The target was peptidase A31, a hydrogen uptake protein from Candidatus Omnitrophota, possibly a single domain of it.

Target sequence: MKKILITGIGSILRGDDGIGSRVIDELRKEVLPEGIRLYAGDVSGLDLLKLFPDYDRVIVIDAADMNAPAGMIKVFDSRDIRKAEFSDCLSTHGMTLLQTLTLAEQLELKCEITIVGIQPEDISYRLSVTDTLEQIIPKAVKIIKDFVLTRLV

The starting binder, an 89-residue minibinder: MTVAEEIRERYRVSLKVKSEKNPEARRELKEAVEDLARGAGELADKGREMYRKGGRSARDAIRDYLFREWDRLNEAFARRIKRIEKKYA

Structure prediction before any mutation:
Amino acid sequence: MKKILITGIGSILRGDDGIGSRVIDELRKEVLPEGIRLYAGDVSGLDLLKLFPDYDRVIVIDAADMNAPAGMIKVFDSRDIRKAEFSDCLSTHGMTLLQTLTLAEQLELKCEITIVGIQPEDISYRLSVTDTLEQIIPKAVKIIKDFVLTRLV
Amino acid sequence: MTVAEEIRERYRVSLKVKSEKNPEARRELKEAVEDLARGAGELADKGREMYRKGGRSARDAIRDYLFREWDRLNEAFARRIKRIEKKYA
């Protein structure tokens, strides 16, 4: 039976950088299949490294500057991040995510990694996400639920 | 949930309740989070340097070092958050 972690990364102190935590809060209200774990704390790359051995797949929700309209959602395989197509699009925490993925490879930690990137509008120091990103949360929840339903065996 | 996860969840709740009405509490929480993030980055850099020197044969030592030191940073962070919450209760 596959074990899947869905987690937000980024700081709830920096506006839309907290979007992952907000999506997790809404996912907690949903009925989800067995084997799905949710974690909404301010997760760093080192937390992810510690968690990878416990899961078949980790889905990381992250604010990412994709040079796209605010609220755009894109799903990435971790291999796309290492191919440099995505490296310039990552948030301020994205540098630590890339470092994390590099260390995971070097340490030969086996885990399928999926990034759900969400284009932020405002990552200044504020305690809430923008109204723009609040409005896209239902779409993000649907995309993630659909993704996990197709990956559970 | 681990102790670290519980403390981070409490941090989110404390932020919602205390920080909007208390700028000094928000400032201290921001500093604590920034210090933890800096520590994580330094540990990641150290792990990569250890791998550069020892390669695959150092994997277990690197993993044990990183996770031990990260646990220590998280414990210090947890104590700092508890002090902030008590100070501004």

The site combined helical target residues, including Leu46, Asp47, Lys50, Leu103 and Leu107, with strand residue Tyr39 and loops carrying Ile12, Glu108 and Tyr125. Three binder helices lay against this mixed hydrophobic and charged surface. All structures were predicted, and the verdicts on binding were computed from them rather than measured. Each candidate was compared with its parent, the best design up to that point.

## Candidate 1: position 67

Serine in place of Phe67, in the binder's third helix, was predicted to weaken binding greatly. The ring had rested against target Leu49 and Lys50, and the candidate could not be placed reliably. Losing that nonpolar cover probably mattered in this parent, which was kept.

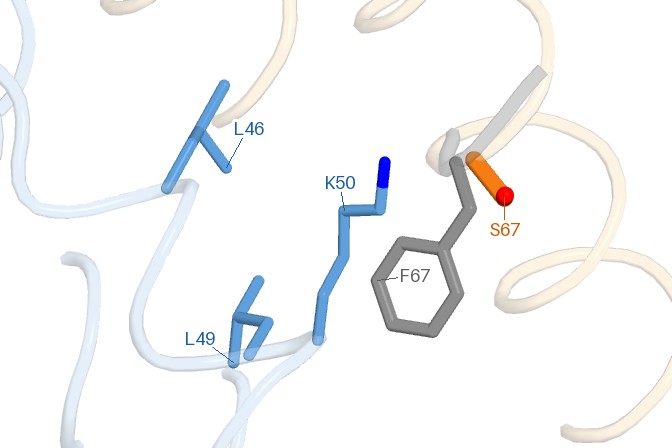
Serine in place of Phe67 near target Leu46, Leu49 and Lys50, with the old side chain gray, the new one orange and target residues blue. The close-ups each come from a single predicted structure, whose polar contacts are dashed; some don't hold up in repeat predictions, and the text doesn't count them.

## Candidate 2: positions 5 and 56

With aspartate in place of Glu5 (first helix) and phenylalanine in place of Arg56 (third), the design ranked far worse. Glu5 had touched target Tyr39, and Arg56 had formed a salt bridge with target Glu108, which phenylalanine cannot do. No dependable pose emerged, and neither substitution could be blamed alone.

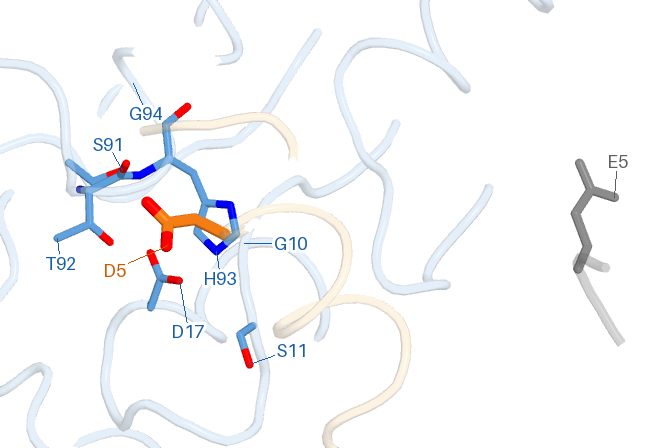
Aspartate in place of Glu5, laid onto the parent's pose, with target Asp17, Thr92 and His93.

## Candidate 3: positions 30 and 41

Tyrosine in place of Lys30 and serine in place of Gly41, both in the second helix, were predicted to strengthen binding. Lys30 had lain against target Tyr125, whereas the tyrosine also reached Leu13 and Leu127, a hydrophobic patch suited to a ring. Ser41 hydrogen-bonded to the backbone of target Gly94, where glycine had made no lasting contact. Either could have helped, and both were carried forward.

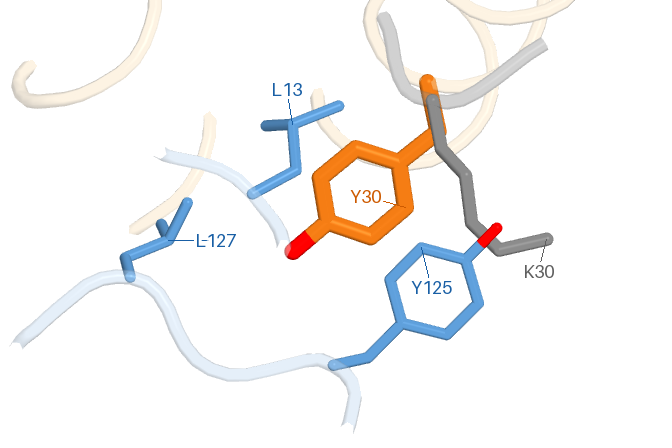
Tyrosine in place of Lys30, with target Leu13, Tyr125 and Leu127.

## Candidate 4: positions 1 and 8

Tyrosine in place of both Met1, at the chain's start, and Arg8, in the first helix, made predicted binding much weaker. Met1 had only grazed target Arg37, but Arg8 had paired with target Asp47. Removing that charge was a plausible cause, though the paired substitutions and uncertain pose left it unproven. The parent stayed.

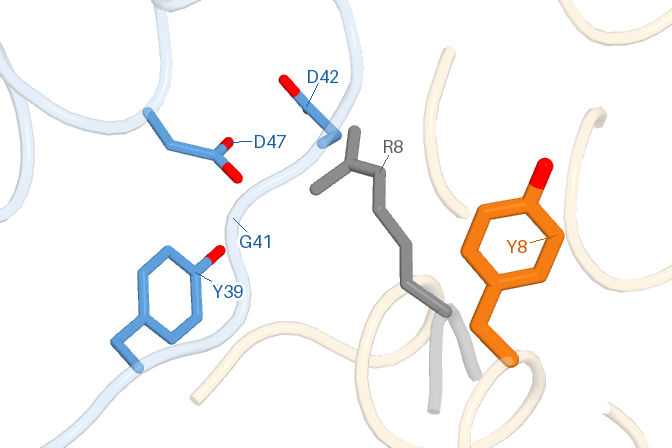
Tyrosine in place of Arg8, with target Tyr39, Asp42 and Asp47.

## Candidate 5: positions 56 and 63

The third helix received tyrosine in place of Arg56 and glutamate in place of Arg63, and the candidate ranked far worse. Arg56 had bridged to target Glu108, while Arg63 had brushed target Leu107 and Leu109. No trustworthy pose was found. Stripping positive charge near an acidic loop may have hurt, and both substitutions were dropped.

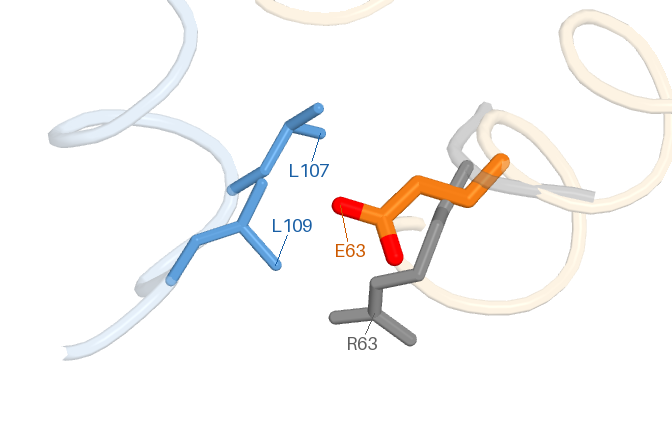
Glutamate in place of Arg63, laid onto the parent's pose, with target Leu107 and Leu109.

## Candidate 6: position 51

Tryptophan in place of Tyr51, in the second helix, was predicted to diminish binding sharply. The tyrosine had leaned on target Gln106, and the candidate had no reliable placement. The larger double ring may not have fitted there, so tyrosine stayed.

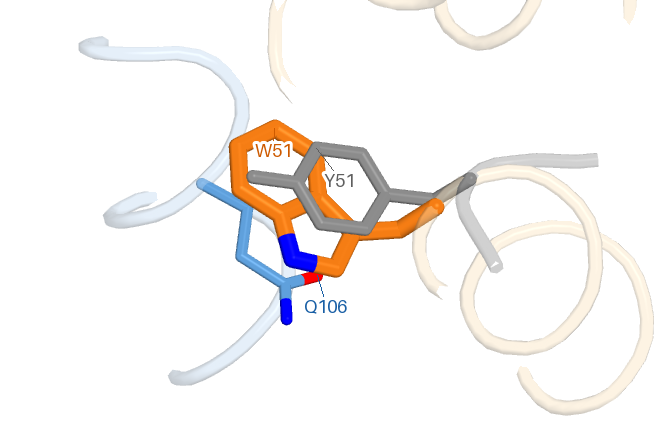
Tryptophan in place of Tyr51, with target Gln106.

## Candidate 7: position 43

Predicted binding was far weaker with lysine in place of Leu43, in the second helix. The binder's leucine had met target Leu46, and without it the pose became uncertain. Burying a charge against a hydrophobic side chain is costly, which probably explained the result. Leucine was retained.

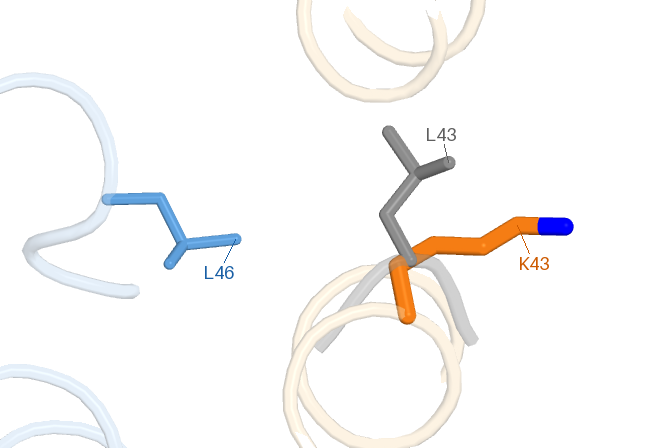
Lysine in place of Leu43, with target Leu46.

## Candidate 8: positions 40 and 44

Valine in place of Ala40 and phenylalanine in place of Ala44, both in the second helix, ranked far worse. The binder's Ala40 had skimmed target Ser44 and Leu46, and its Ala44 had sat against target Met95. A branched side chain and a rigid ring together may have crowded this close approach, but no credible pose showed how. Both alanines stayed.

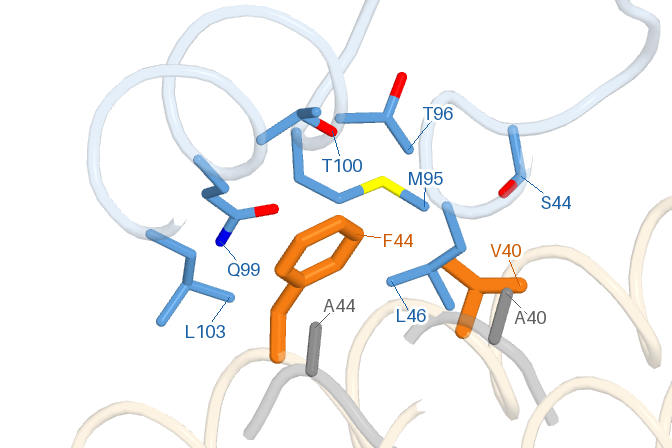
Valine in place of Ala40 and phenylalanine in place of Ala44, with target Ser44, Leu46, Met95 and Gln99.

## Candidate 9: positions 34 and 67

Glutamine in place of Glu34 (second helix) and glutamate in place of Phe67 (third) were predicted to weaken binding severely. Glu34 had hydrogen-bonded to target Tyr125, and Phe67 had covered target Leu49 and Lys50. The candidate's placement was unresolved. As with serine, losing the ring may have hurt, though it was not isolated here. The parent stood.

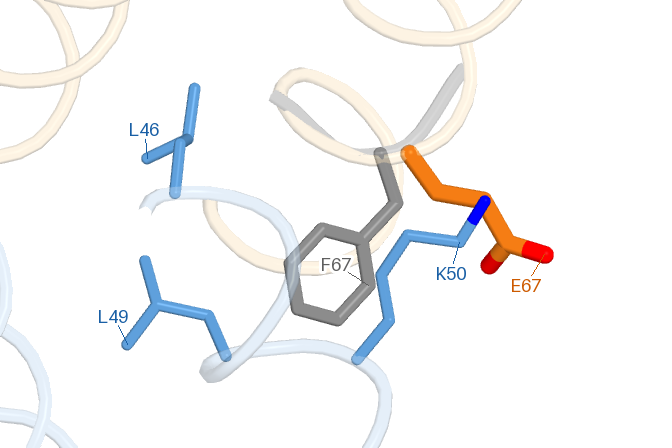
Glutamate in place of Phe67, with target Leu46, Leu49 and Lys50.

## Candidate 10: positions 12 and 37

Asparagine in place of Arg12 (first helix) and serine in place of Ala37 (second) ranked worse. Arg12 had touched target Ile12, hydrogen-bonded to Ser21 and paired with Asp25, whereas the short, neutral asparagine only grazed Ile12. Position 37 traded packing on target His93 for a faint touch on Val43. The pose shifted, and binder Arg8 lost target Asp47. The missing salt bridges probably contributed, and neither substitution was kept.

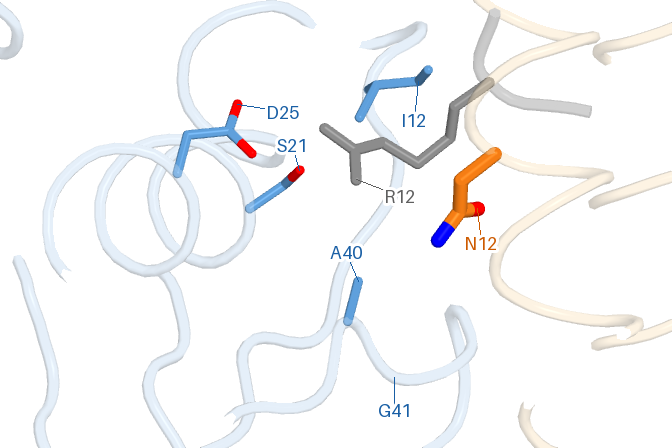
Asparagine in place of Arg12, with target Ile12, Ser21 and Asp25.

## Candidate 11: positions 66 and 70

Arginine in place of Leu66 and methionine in place of Trp70, both in the third helix, left predicted binding far weaker. Leu66 had just reached target Leu46. Trp70 had lain across target Ser44, Leu46 and Asp47 and hydrogen-bonded to Asp47, which methionine cannot reproduce. With the pose in doubt, either that loss or the new charge beside a leucine could have been responsible. Both were discarded.

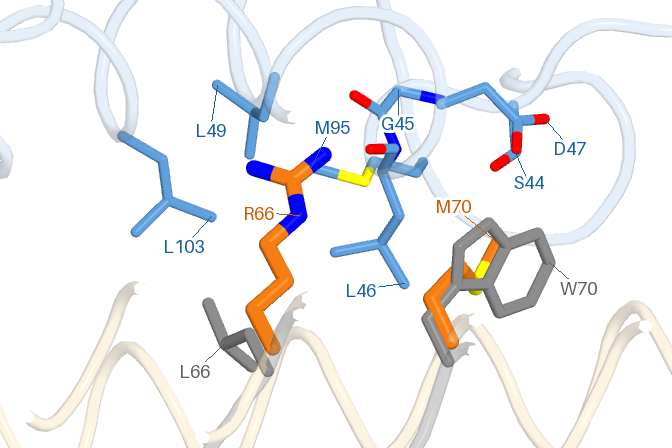
Arginine in place of Leu66 and methionine in place of Trp70, laid onto the parent's pose, with target Ser44, Leu46 and Asp47.

## Candidate 12: positions 48 and 67

Isoleucine in place of Arg48 (second helix) and tyrosine in place of Phe67 (third) were predicted to boost binding. Arg48 had rested on target Leu103, and isoleucine fitted against Gln99 and Thr102 as well, putting an uncharged group on that helix face. Tyr67 kept the packing on target Leu49 and Lys50 and added a hydrogen bond to the Leu49 backbone. Their contributions could not be separated, and both entered the new parent.

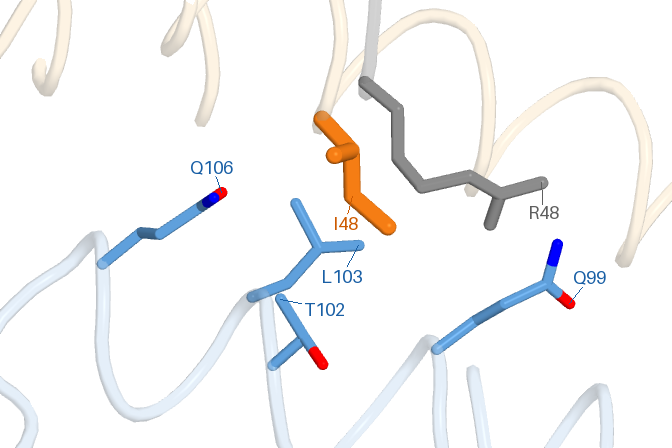
Isoleucine in place of Arg48, with target Gln99, Thr102 and Leu103.

## Candidate 13: positions 44 and 45

Methionine in place of Ala44 and glutamate in place of Asp45, in the second helix, left predicted binding essentially unchanged. Ala44 had touched target Gln99, and the flexible methionine also spread onto Gly45, Leu46, Met95, Thr100 and Leu103. Either acid at position 45 hydrogen-bonded to Gln99. Binder contacts with target Tyr125 and Arg14 were lost elsewhere, perhaps offsetting the added packing. The parent was kept.

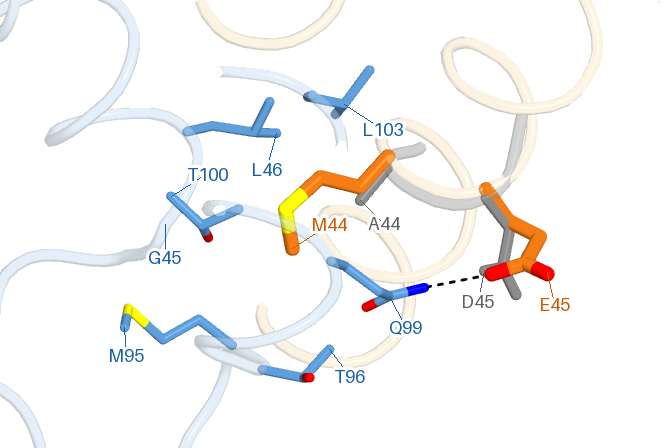
Methionine in place of Ala44 and glutamate in place of Asp45, with target Leu46, Met95, Gln99 and Leu103.

## Candidate 14: position 26

Glutamate in place of Arg26, in the second helix, ranked about level with the parent. Arg26 had touched target Tyr125 and hydrogen-bonded to it through its own backbone, while the glutamate held no stable contact. In the shifted pose binder Glu34 engaged Tyr125 instead, possibly compensating. The substitution was not adopted.

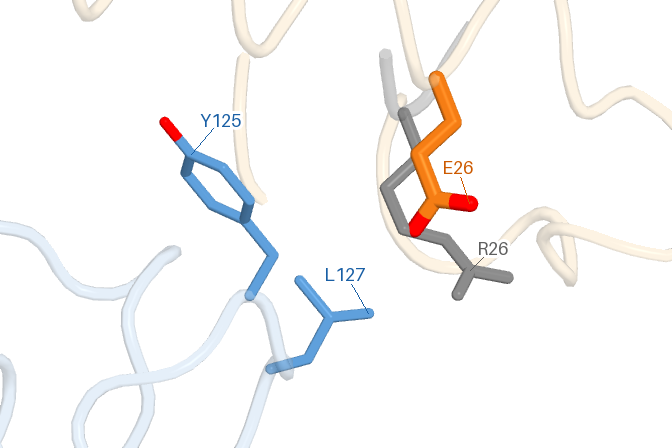
Glutamate in place of Arg26, with target Tyr125 and Leu127.

## Candidate 15: positions 12 and 27

Leucine in place of Arg12 (first helix) and threonine in place of Arg27 (second) made little difference to predicted binding. Arg12's contact with target Ile12 and Arg27's backbone hydrogen bond to target Tyr125 disappeared, while binder Glu34 gained a salt bridge with target Arg14. In this parent Arg12 no longer paired with target Asp25, which may explain why it was now dispensable. The parent remained.

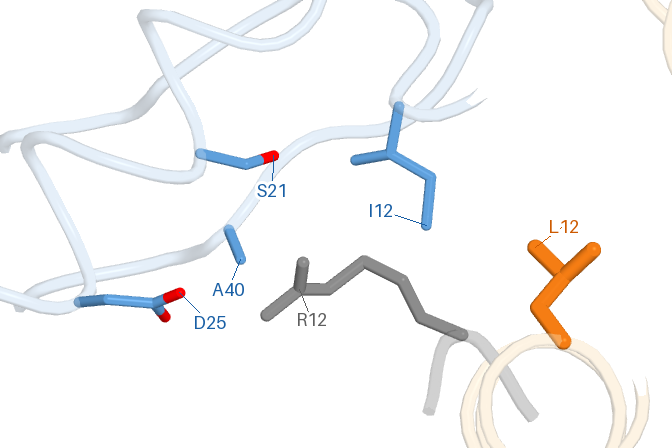
Leucine in place of Arg12, with target Ile12, Ser21 and Asp25.

## Candidate 16: positions 51 and 66

With histidine in place of Tyr51 (second helix) and isoleucine in place of Leu66 (third), the ranking hardly moved. Histidine preserved the contact with target Gln106, suggesting that a single ring fitted where tryptophan had not. Leu66 had met target Leu103, whereas isoleucine only brushed Leu46 and Leu49. Neither substitution was carried forward.

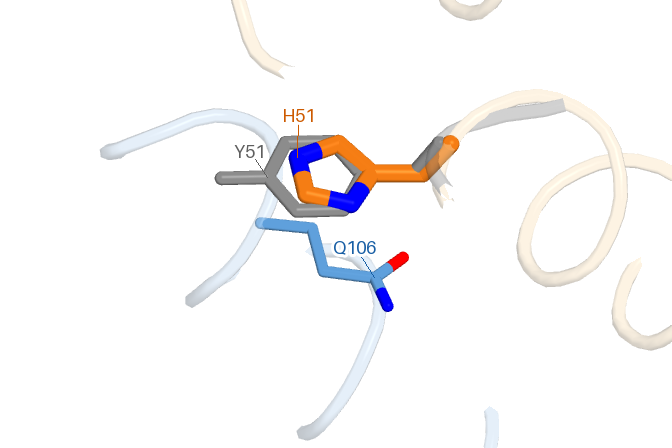
Histidine in place of Tyr51, with target Gln106.

## Candidate 17: position 11

Arginine in place of Tyr11, in the first helix, was predicted to strengthen binding greatly. The tyrosine had made no persistent contact. Arginine hydrogen-bonded to target Ser21 and formed a salt bridge with Asp25, the partners Arg12 had once held. The pose shifted, bringing binder Val3 against target Asp47, Lys50 and Leu51. The long, positive side chain probably anchored the helix in this new position, and the candidate became the parent.

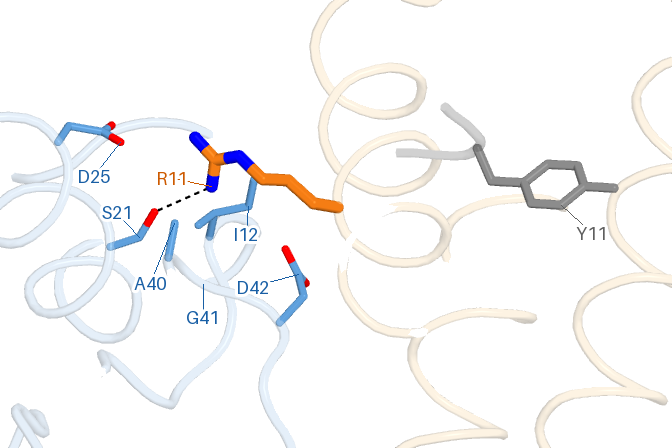
Arginine in place of Tyr11, with the old binder laid onto the new pose near target Ile12, Ser21 and Asp25.

## Candidate 18: positions 4 and 67

Methionine in place of Ala4 (first helix) and aspartate in place of Tyr67 (third) ranked about the same as the parent. As the pose shifted, position 4 moved from target Tyr39 to Asp47 and Leu51, which binder Val3 no longer touched. Asp67 lost the hydrogen bond to target Leu49 and scarcely reached Lys50. The contacts did not explain why losing the ring was tolerated this time. Neither substitution was kept.

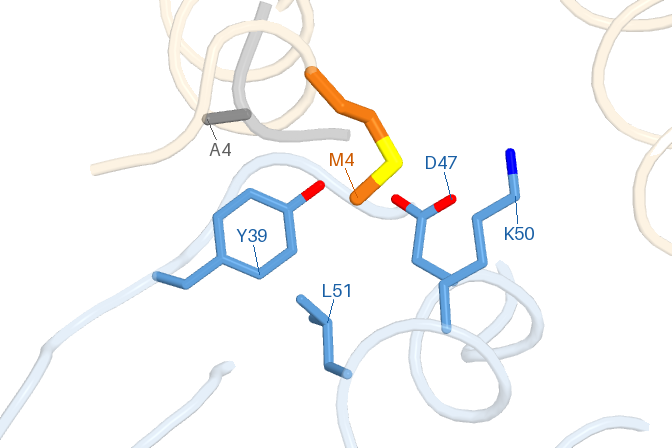
Methionine in place of Ala4, with target Tyr39, Asp47, Lys50 and Leu51.

## What the predictions favored

Candidate 17 was the best design, ranking far better than the start with a confidently predicted interface. It carried Arg11, Tyr30, Ser41, Ile48 and Tyr67.

Final sequence: MTVAEEIRERRRVSLKVKSEKNPEARRELYEAVEDLARGASELADKGIEMYRKGGRSARDAIRDYLYREWDRLNEAFARRIKRIEKKYA

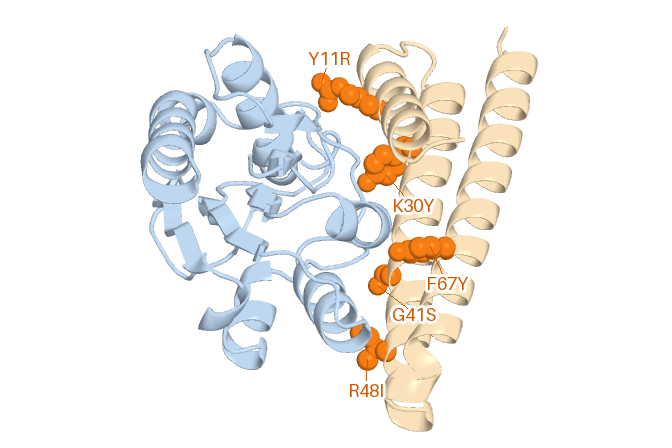
The final complex, with the target pale blue, the binder pale orange and side chains that differ from the start as orange spheres.

The predictions favored long, positive binder side chains facing the target's acids. The clearest case was Arg11 at target Ser21 and Asp25. In the final model, binder Arg10 also paired with target Asp47, and Arg56 and Arg59 with Glu108, while binder Glu34 and Asp71 met target Arg14 and Lys50.

Among these charges, the predictions favored nonpolar packing: binder Leu43 and Trp70 on target Leu46, Ile48 on Leu103, and Tyr30 on Leu13 and Tyr125. Binder Ser41 and Asp45 supplied hydrogen bonds to target Gln99. A single ring suited binder position 51, and a ring at 67 appeared important early but replaceable later. Support for Tyr30, Ser41, Ile48 and Tyr67 came only from paired substitutions.

The predictions argued against lysine at binder position 43, tryptophan at 51 and, in the starting design, serine at 67. Less certainly, since these came in pairs, they disfavored aromatics at 8 or 56, valine at 40 with phenylalanine at 44, and arginine at 66 with the loss of Trp70.